# Tuning an antibody against a Pseudomonas DUF3077 protein

The starting design was an antibody Fv modelled against a largely helical surface of a DUF3077 domain-containing protein from Pseudomonas.

Target sequence: MVASENISEMTMKKLVPDPPVTDLTYQAAKSQATQVMDILSNTILQYLDAEAPDLRSTLLENMSTQTALLHALLAHIKAQEAQA

Starting design: VH: EVQLQESGPSLVKPSQTLSLTCSVTGDVSKVRILSWIRKFPGNKLEYMGYIYFGDFTRYHPSLKSRISITRDTSKNQHYLQLSSVTTEDTATYYCANLSLSYWGEGTLVTVSA VL: DIVLTQSPATLSVTPGDSVSLSCRASQSVQMYLHWYQQKSHESPRLLIKYVDYRASGIPSRFSGSGSGTDFTLSINSVETEDFGMYFCQQAYLFPWTFGGGTKLEIK

Co-folded model of the target and the binder:
Amino acid sequence: MVASENISEMTMKKLVPDPPVTDLTYQAAKSQATQVMDILSNTILQYLDAEAPDLRSTLLENMSTQTALLHALLAHIKAQEAQA
Amino acid sequence: EVQLQESGPSLVKPSQTLSLTCSVTGDVSKVRILSWIRKFPGNKLEYMGYIYFGDFTRYHPSLKSRISITRDTSKNQHYLQLSSVTTEDTATYYCANLSLSYWGEGTLVTVSA
Amino acid sequence: DIVLTQSPATLSVTPGDSVSLSCRASQSVQMYLHWYQQKSHESPRLLIKYVDYRASGIPSRFSGSGSGTDFTLSINSVETEDFGMYFCQQAYLFPWTFGGGTKLEIK
Repeated sequence: MVASENISEMTMKKLVPDPPVTDLTYQAAKSQATQVMDILSNTILQYLDAEAPDLRSTLLENMSTQTALLHALLAHIKAQEAQA
Repeated sequence: EVQLQESGPSLVKPSQTLSLTCSVTGDVSKVRILSWIRKFPGNKLEYMGYIYFGDFTRYHPSLKSRISITRDTSKNQHYLQLSSVTTEDTATYYCANLSLSYWGEGTLVTVSA
Repeated sequence: DIVLTQSPATLSVTPGDSVSLSCRASQSVQMYLHWYQQKSHESPRLLIKYVDYRASGIPSRFSGSGSGTDFTLSINSVETEDFGMYFCQQAYLFPWTFGGGTKLEIK
């Protein structure tokens, strides 16, 4: 349990850029959204292939974090397009 | 327990199509997503691509114009085709599951005139 | 493409020595870093997945550590069966890539 949470915390910190999503430029947000989509796809496939319960749980947590980040990036992009 | 085995010609001439088969036996549920990997002379490994349910594929960008990965689920076989080969395609070819925890034995394919 | 740089290219050791193999990524791959062993005339064998998860059947003398861009495979008390090639691999961003390998050989 503690090891899984520790790994998830490190992964989450490494995915989130130093500046908040709202500080990203339009092009930076689009680039990061593309990367997060790729990472999410890879994580889903790895989850479907995984057998160990603790690994499956960690991958589900990663997917949840990646989905939340993607949602925030897409909302930021939408807001920037509305101001154009 | 699951077994993967590559088969196909060991010698292919330049400009021809390299065609390999991966046969999966035993607990085939362990290989729902099948990968192809190759190892060049000099120990360089390249992840070529994969195929998953619905026959969706993803290919290494450098191979995208020449590669085809397909499957026949009724035979538990997967196929690799690589067209327009050159001597630079000489490598040992492996099939594996997605997480690369189950590997075939590998098959050396030499591309030579 | 994410480049993985392994060092050293060759490690010459005596059985019983403890060693560390380095893998450095050109950008963060977070926890999506795996290690493989390949002995002469064999297929690659998964050792460590997700930085520090030992694969089934792998002896406890193998361990992994690191995060982001800097990763280490450690072998505590090398045994004669451990000599061969070691590769790191990232599964973070496609195309997934391998390091160039470290050859572990007998001194």

All structures and binding changes here came from computation, not experiment. Numbering runs sequentially along each chain. Antibody residues are marked heavy or light, and unmarked residues belong to the target.

Heavy Ile33, Tyr50, Tyr52 and Leu98 gathered around the target's Leu45. Heavy Lys30 and heavy Arg58 formed salt bridges with Glu51 and Asp38, respectively, while CDR-H3 hydrogen-bonded to Asp49. CDR-L3 lay along the helix from Gln35 to Gln46, where all three light-chain loops met.

## 1. Light Y50A

The CDR-L2 replacement light Y50A was predicted to boost binding. Tyrosine had hydrogen-bonded to Gln46 and rested against Gln46, Leu55 and Leu59, whereas alanine only grazed Leu55. New packing elsewhere, including light Tyr53 against Leu55 and light Tyr32 against Thr43, may have outweighed the loss. This became the best design so far.

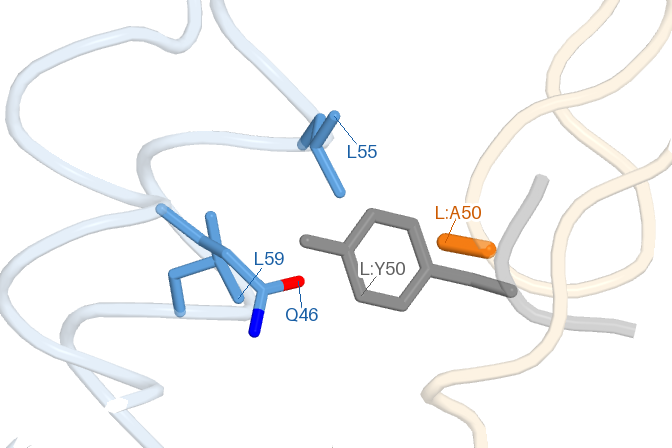
Light Y50A, with the old side chain in gray, the new in orange, and target Gln46, Leu55 and Leu59 in blue. The close-ups each come from a single predicted structure, whose polar contacts are dashed; the discussion ignores those that don't recur across predictions.

## 2. Heavy L98R and light A50V

Together, heavy L98R and light A50V were predicted to diminish binding sharply, and both were dropped. The complex could not be modelled reliably. Heavy Leu98 had packed against Leu45 and Asp49, where a long, charged arginine might fit poorly, but the valine could also have been responsible.

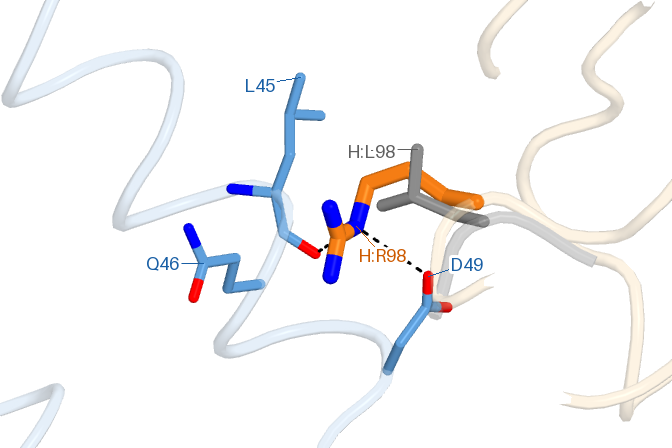
Heavy L98R beside target Leu45, Gln46 and Asp49.

## 3. Light A91S

A boost in binding was predicted for light A91S in CDR-L3, and it was kept. Serine preserved the backbone hydrogen bond to Gln46 and added one from its side chain. A small hydroxyl apparently suited the neighboring glutamine amide.

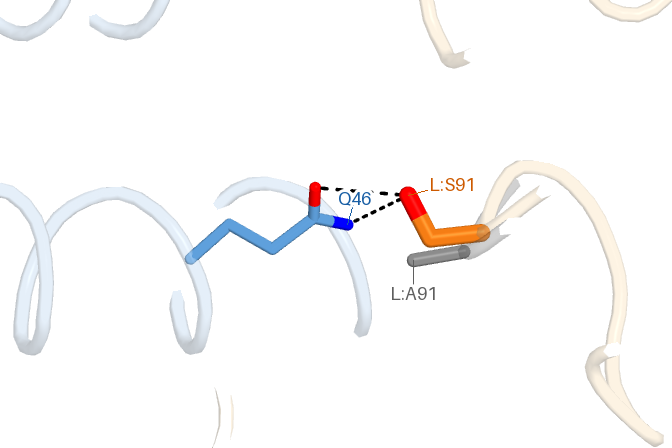
Light A91S with target Gln46.

## 4. Heavy Y52H and light Y53H

The variant combining heavy Y52H and light Y53H was predicted to diminish binding and was discarded. Heavy Tyr52 had covered Leu45 and Leu48, but histidine scarcely reached Leu45. Light His53 retained packing against Asp54 and Leu55 and a hydrogen bond to Thr58. Lost hydrophobic contact on the heavy side was therefore a plausible, though unisolated, cause.

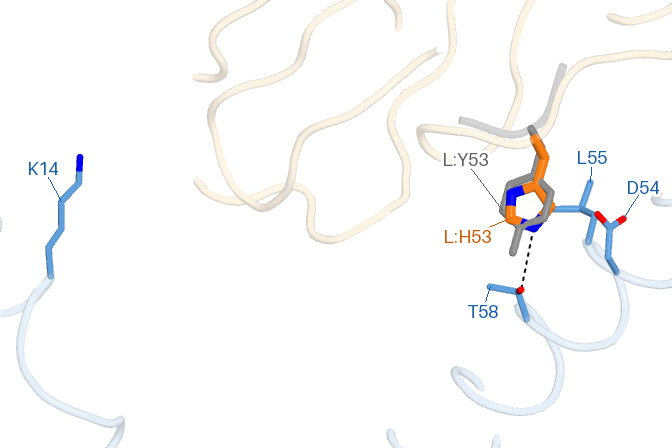
Light Y53H among target Lys14, Asp54, Leu55 and Thr58.

## 5. Heavy L98N and light L93Y

Predicted binding diminished with heavy L98N and light L93Y, so neither stayed. Heavy Asn98 traded packing against Leu45, Gln46 and Asp49 for a hydrogen bond to the Leu45 backbone. Light Tyr93 held Ile39 but lost Gln35 and Asp38. The new bond seemingly could not repay the packing the leucines had supplied.

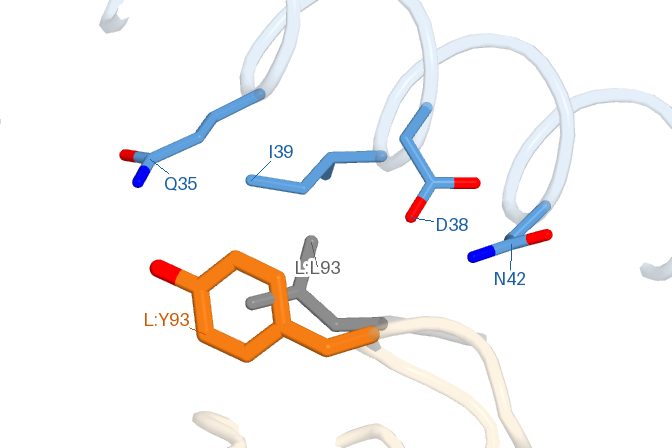
Light L93Y alongside target Gln35, Asp38, Ile39 and Asn42.

## 6. Light A50Y and V51T

Pairing light A50Y with light V51T was predicted to boost binding, giving a new best design so far. The restored tyrosine regained Gln46 and Leu55, and heavy Arg58 added a hydrogen bond to Asn42. Light position 51 made no lasting target contact before or after. Since removing this tyrosine had helped earlier, its value may have depended on its surroundings, which now included light Thr51 and Ser91.

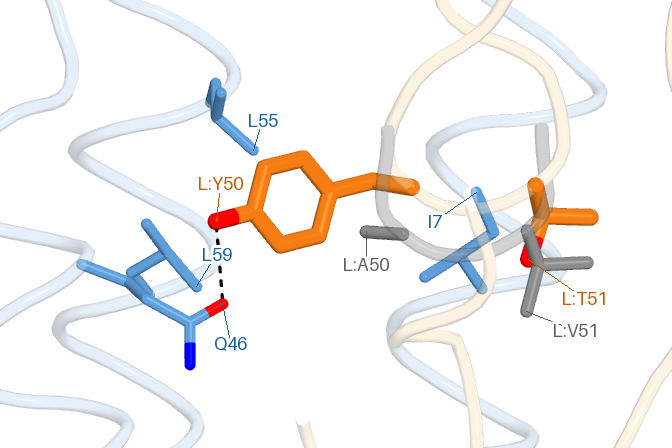
Light A50Y and V51T with target Ile7, Gln46, Leu55 and Leu59.

## 7. Heavy R32K and light W96F

Heavy R32K and light W96F were jointly predicted to boost binding and were carried forward. In CDR-H1, lysine gave up arginine's hydrogen bond to the Leu48 backbone, while in CDR-L3 phenylalanine sat against Asn42 as tryptophan had. The benefit may have been indirect: heavy Asn97 recovered a hydrogen bond to Asp49, and heavy Tyr102 formed one to Glu51.

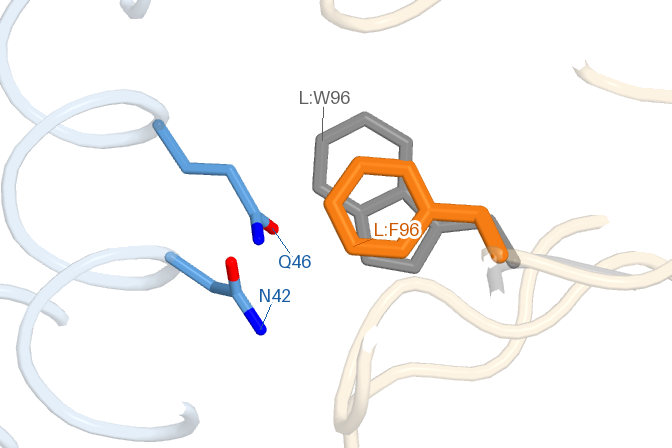
Light W96F near target Asn42 and Gln46.

## 8. Heavy L98G and light Y53P

With heavy L98G and light Y53P, binding was predicted to diminish, and the variant was set aside. Glycine removed the leucine's packing against Leu45, Gln46 and Asp49. Proline made no stable contact, though light Tyr53 had by then only brushed Asp54 and Thr58. Either replacement could also have altered its loop's shape.

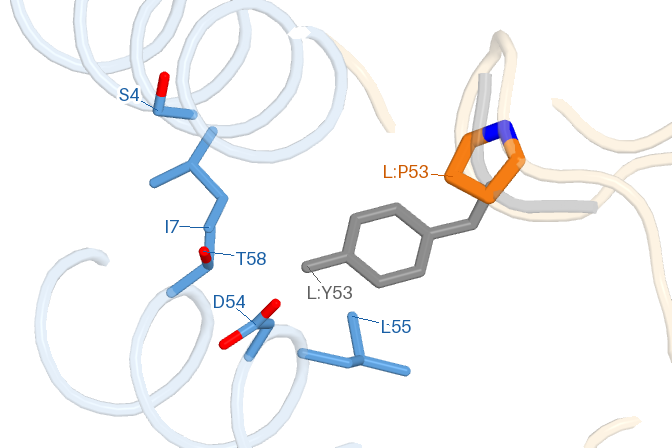
Light Y53P with target residues including Asp54, Leu55 and Thr58.

## 9. Light M31F and Y32M

In CDR-L1, light M31F plus Y32M was predicted to diminish binding and was not kept. Phenylalanine extended the packing at light position 31 from Thr58 to Thr11 and Asn62. Light Met32, however, only leaned on Thr43, losing tyrosine's hydrogen bonds to Thr43, Asn62 and Gln66. That polar network probably mattered more than the added surface.

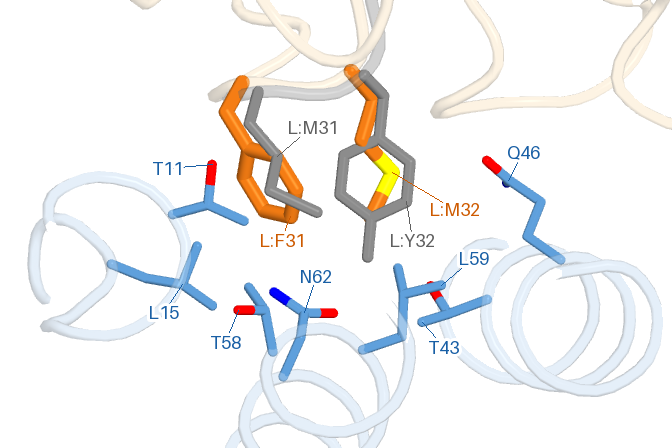
Light M31F and Y32M with target residues including Thr11, Thr43, Thr58 and Asn62.

## 10. Light Y32V

On its own, light Y32V was predicted to diminish binding greatly, so tyrosine stayed. Valine sustained no target contact, forfeiting both the hydrogen bonds and the packing against Thr43 and Gln46. The site appeared to need the reach of a ring tipped with a hydroxyl.

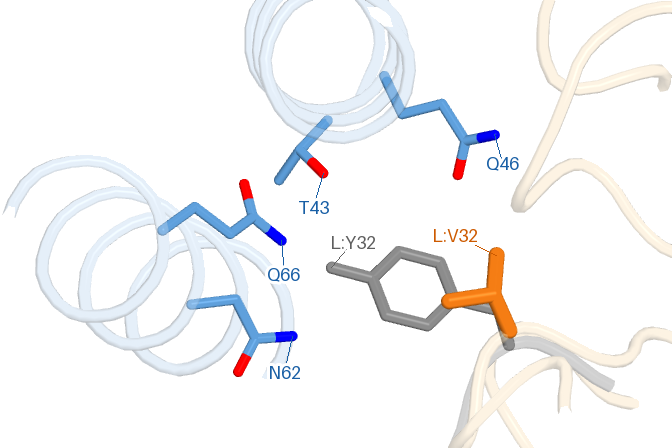
Light Y32V amid target Thr43, Gln46, Asn62 and Gln66.

## 11. Light Y53R and L93Y

Light Y53R with light L93Y left predicted binding essentially unchanged, and the pair was not adopted. Where tyrosine had made glancing contact, arginine formed a salt bridge with Asp54, packed against Leu55 and hydrogen-bonded to Thr58. Light Tyr93 again lost Gln35 and Asp38, so gain and loss may have cancelled.

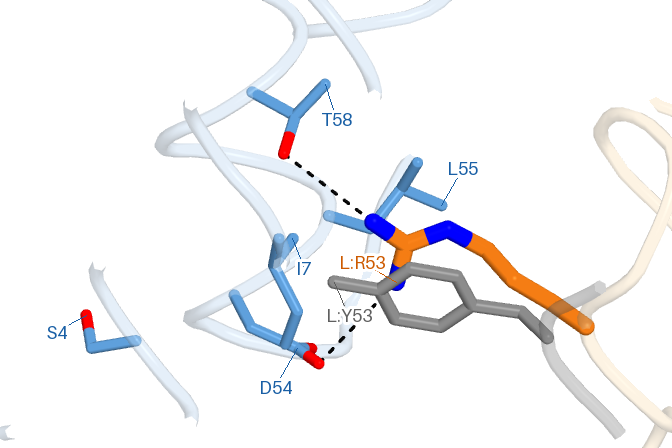
Light Y53R with target residues including Asp54, Leu55 and Thr58.

## 12. Light Y32Q and H34L

Binding was predicted to diminish steeply with light Y32Q and H34L, and both were rejected. Glutamine hydrogen-bonded to Thr43 and Gln46 but lacked tyrosine's packing and its bonds to Asn62 and Gln66. Light Leu34 lost histidine's faint contact with Gln46. Polarity alone seemed a poor substitute for the tyrosine, although the leucine may have contributed.

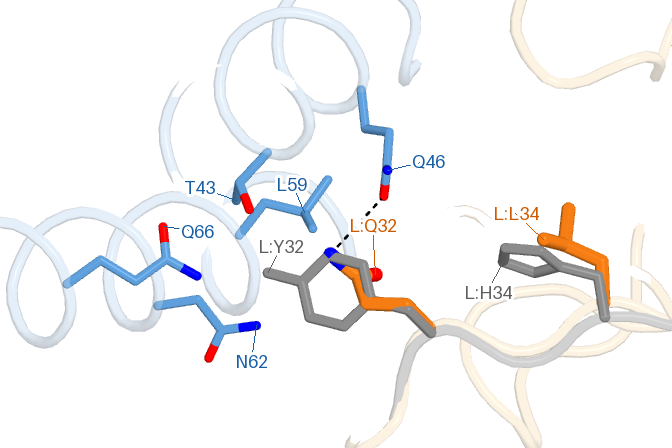
Light Y32Q and H34L with target Thr43, Gln46, Leu59, Asn62 and Gln66.

## 13. Heavy R58W and Y102K

Heavy R58W combined with heavy Y102K was predicted to diminish binding severely and went no further. Neither new side chain held on to the target. CDR-H2 lost its salt bridge to Asp38 and hydrogen bond to Asn42, and CDR-H3 its hydrogen bond to Glu51. Lysine's complementary charge did not secure a pairing with that glutamate.

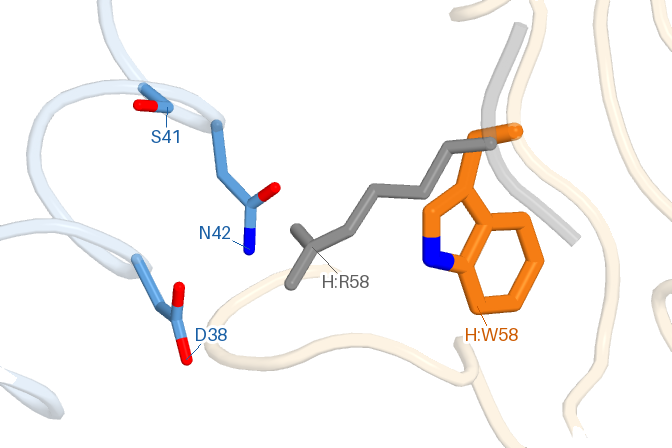
Heavy R58W beside target Asp38, Ser41 and Asn42.

## 14. Heavy Y52I

Predicted binding held about level with heavy Y52I, and tyrosine was retained. Both side chains packed against Leu45, suggesting that this CDR-H2 position needed hydrophobic contact more than an aromatic ring.

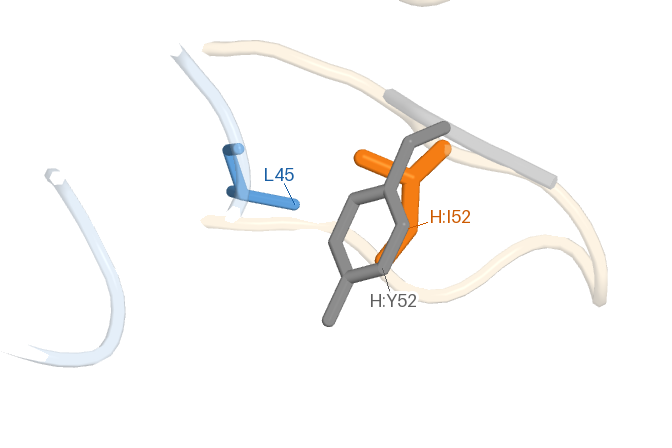
Heavy Y52I with target Leu45.

## 15. Heavy Y50G

Heavy Y50G, also in CDR-H2, was predicted to diminish binding and was left out. Glycine lost tyrosine's contact with Leu45. Although heavy Phe53 now met that leucine, hydrogen bonds from heavy Asn97 and Tyr102 disappeared, so the ring may have helped position the wider interface.

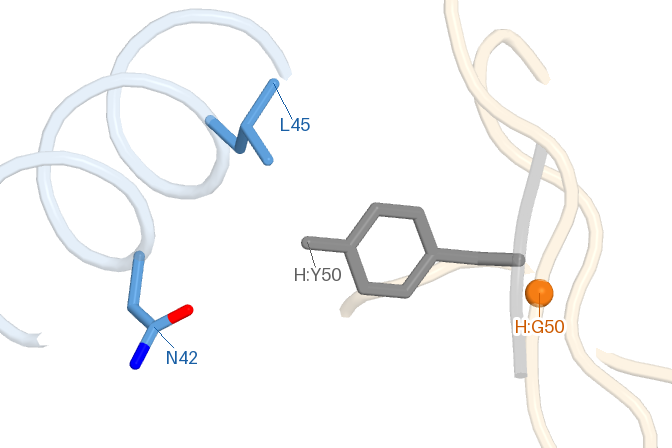
Heavy Y50G near target Asn42 and Leu45.

## 16. Light T51S

Little change in binding was predicted for light T51S, so threonine remained. Neither residue engaged the target consistently, which fitted the tolerance for a similar side chain, even though light Met31 lost its packing against Thr58.

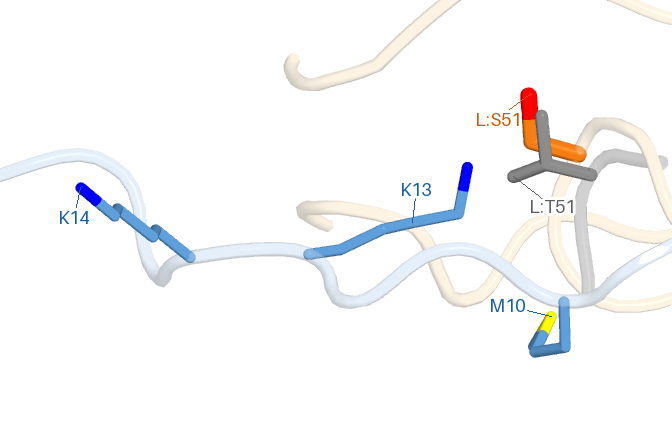
Light T51S with target Met10, Lys13 and Lys14.

## The final design and what the target wants

Variant 7 was the overall best, carrying heavy R32K and light V51T, A91S and W96F. Its interface was modelled with confidence, and the replacements together were predicted to boost binding greatly over the start.

Final design: VH: EVQLQESGPSLVKPSQTLSLTCSVTGDVSKVKILSWIRKFPGNKLEYMGYIYFGDFTRYHPSLKSRISITRDTSKNQHYLQLSSVTTEDTATYYCANLSLSYWGEGTLVTVSA VL: DIVLTQSPATLSVTPGDSVSLSCRASQSVQMYLHWYQQKSHESPRLLIKYTDYRASGIPSRFSGSGSGTDFTLSINSVETEDFGMYFCQQSYLFPFTFGGGTKLEIK

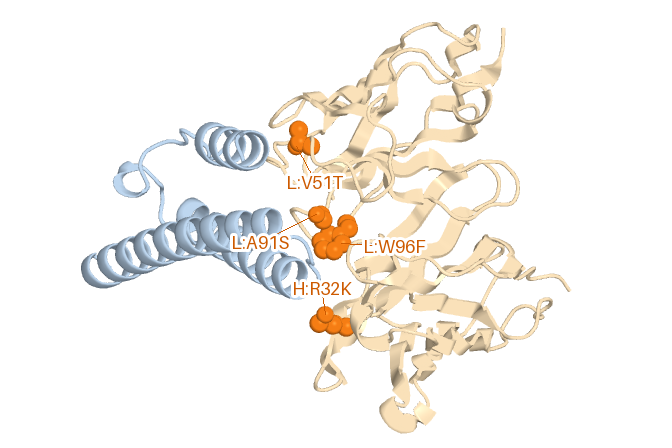
The final complex, with the target pale blue, the binder pale orange and side chains that differ from the start as orange spheres.

The predictions most clearly favored tyrosine at light 32, combining ring packing with hydrogen bonds to Thr43, Asn62 and Gln66. They also favored a small hydroxyl at light 91, facing Gln46. Around Leu45, they preferred hydrophobic cover: tyrosine at heavy 50 and either tyrosine or isoleucine at heavy 52.

Paired replacements gave less direct support for leucine at heavy 98 and light 93, arginine at heavy 58 opposite Asp38, and tyrosine at heavy 102 opposite Glu51. The changes to avoid, by these predictions, were replacing light Tyr32, stripping or polarizing the side chains around Leu45, and giving up the polar contacts to the target's acidic residues.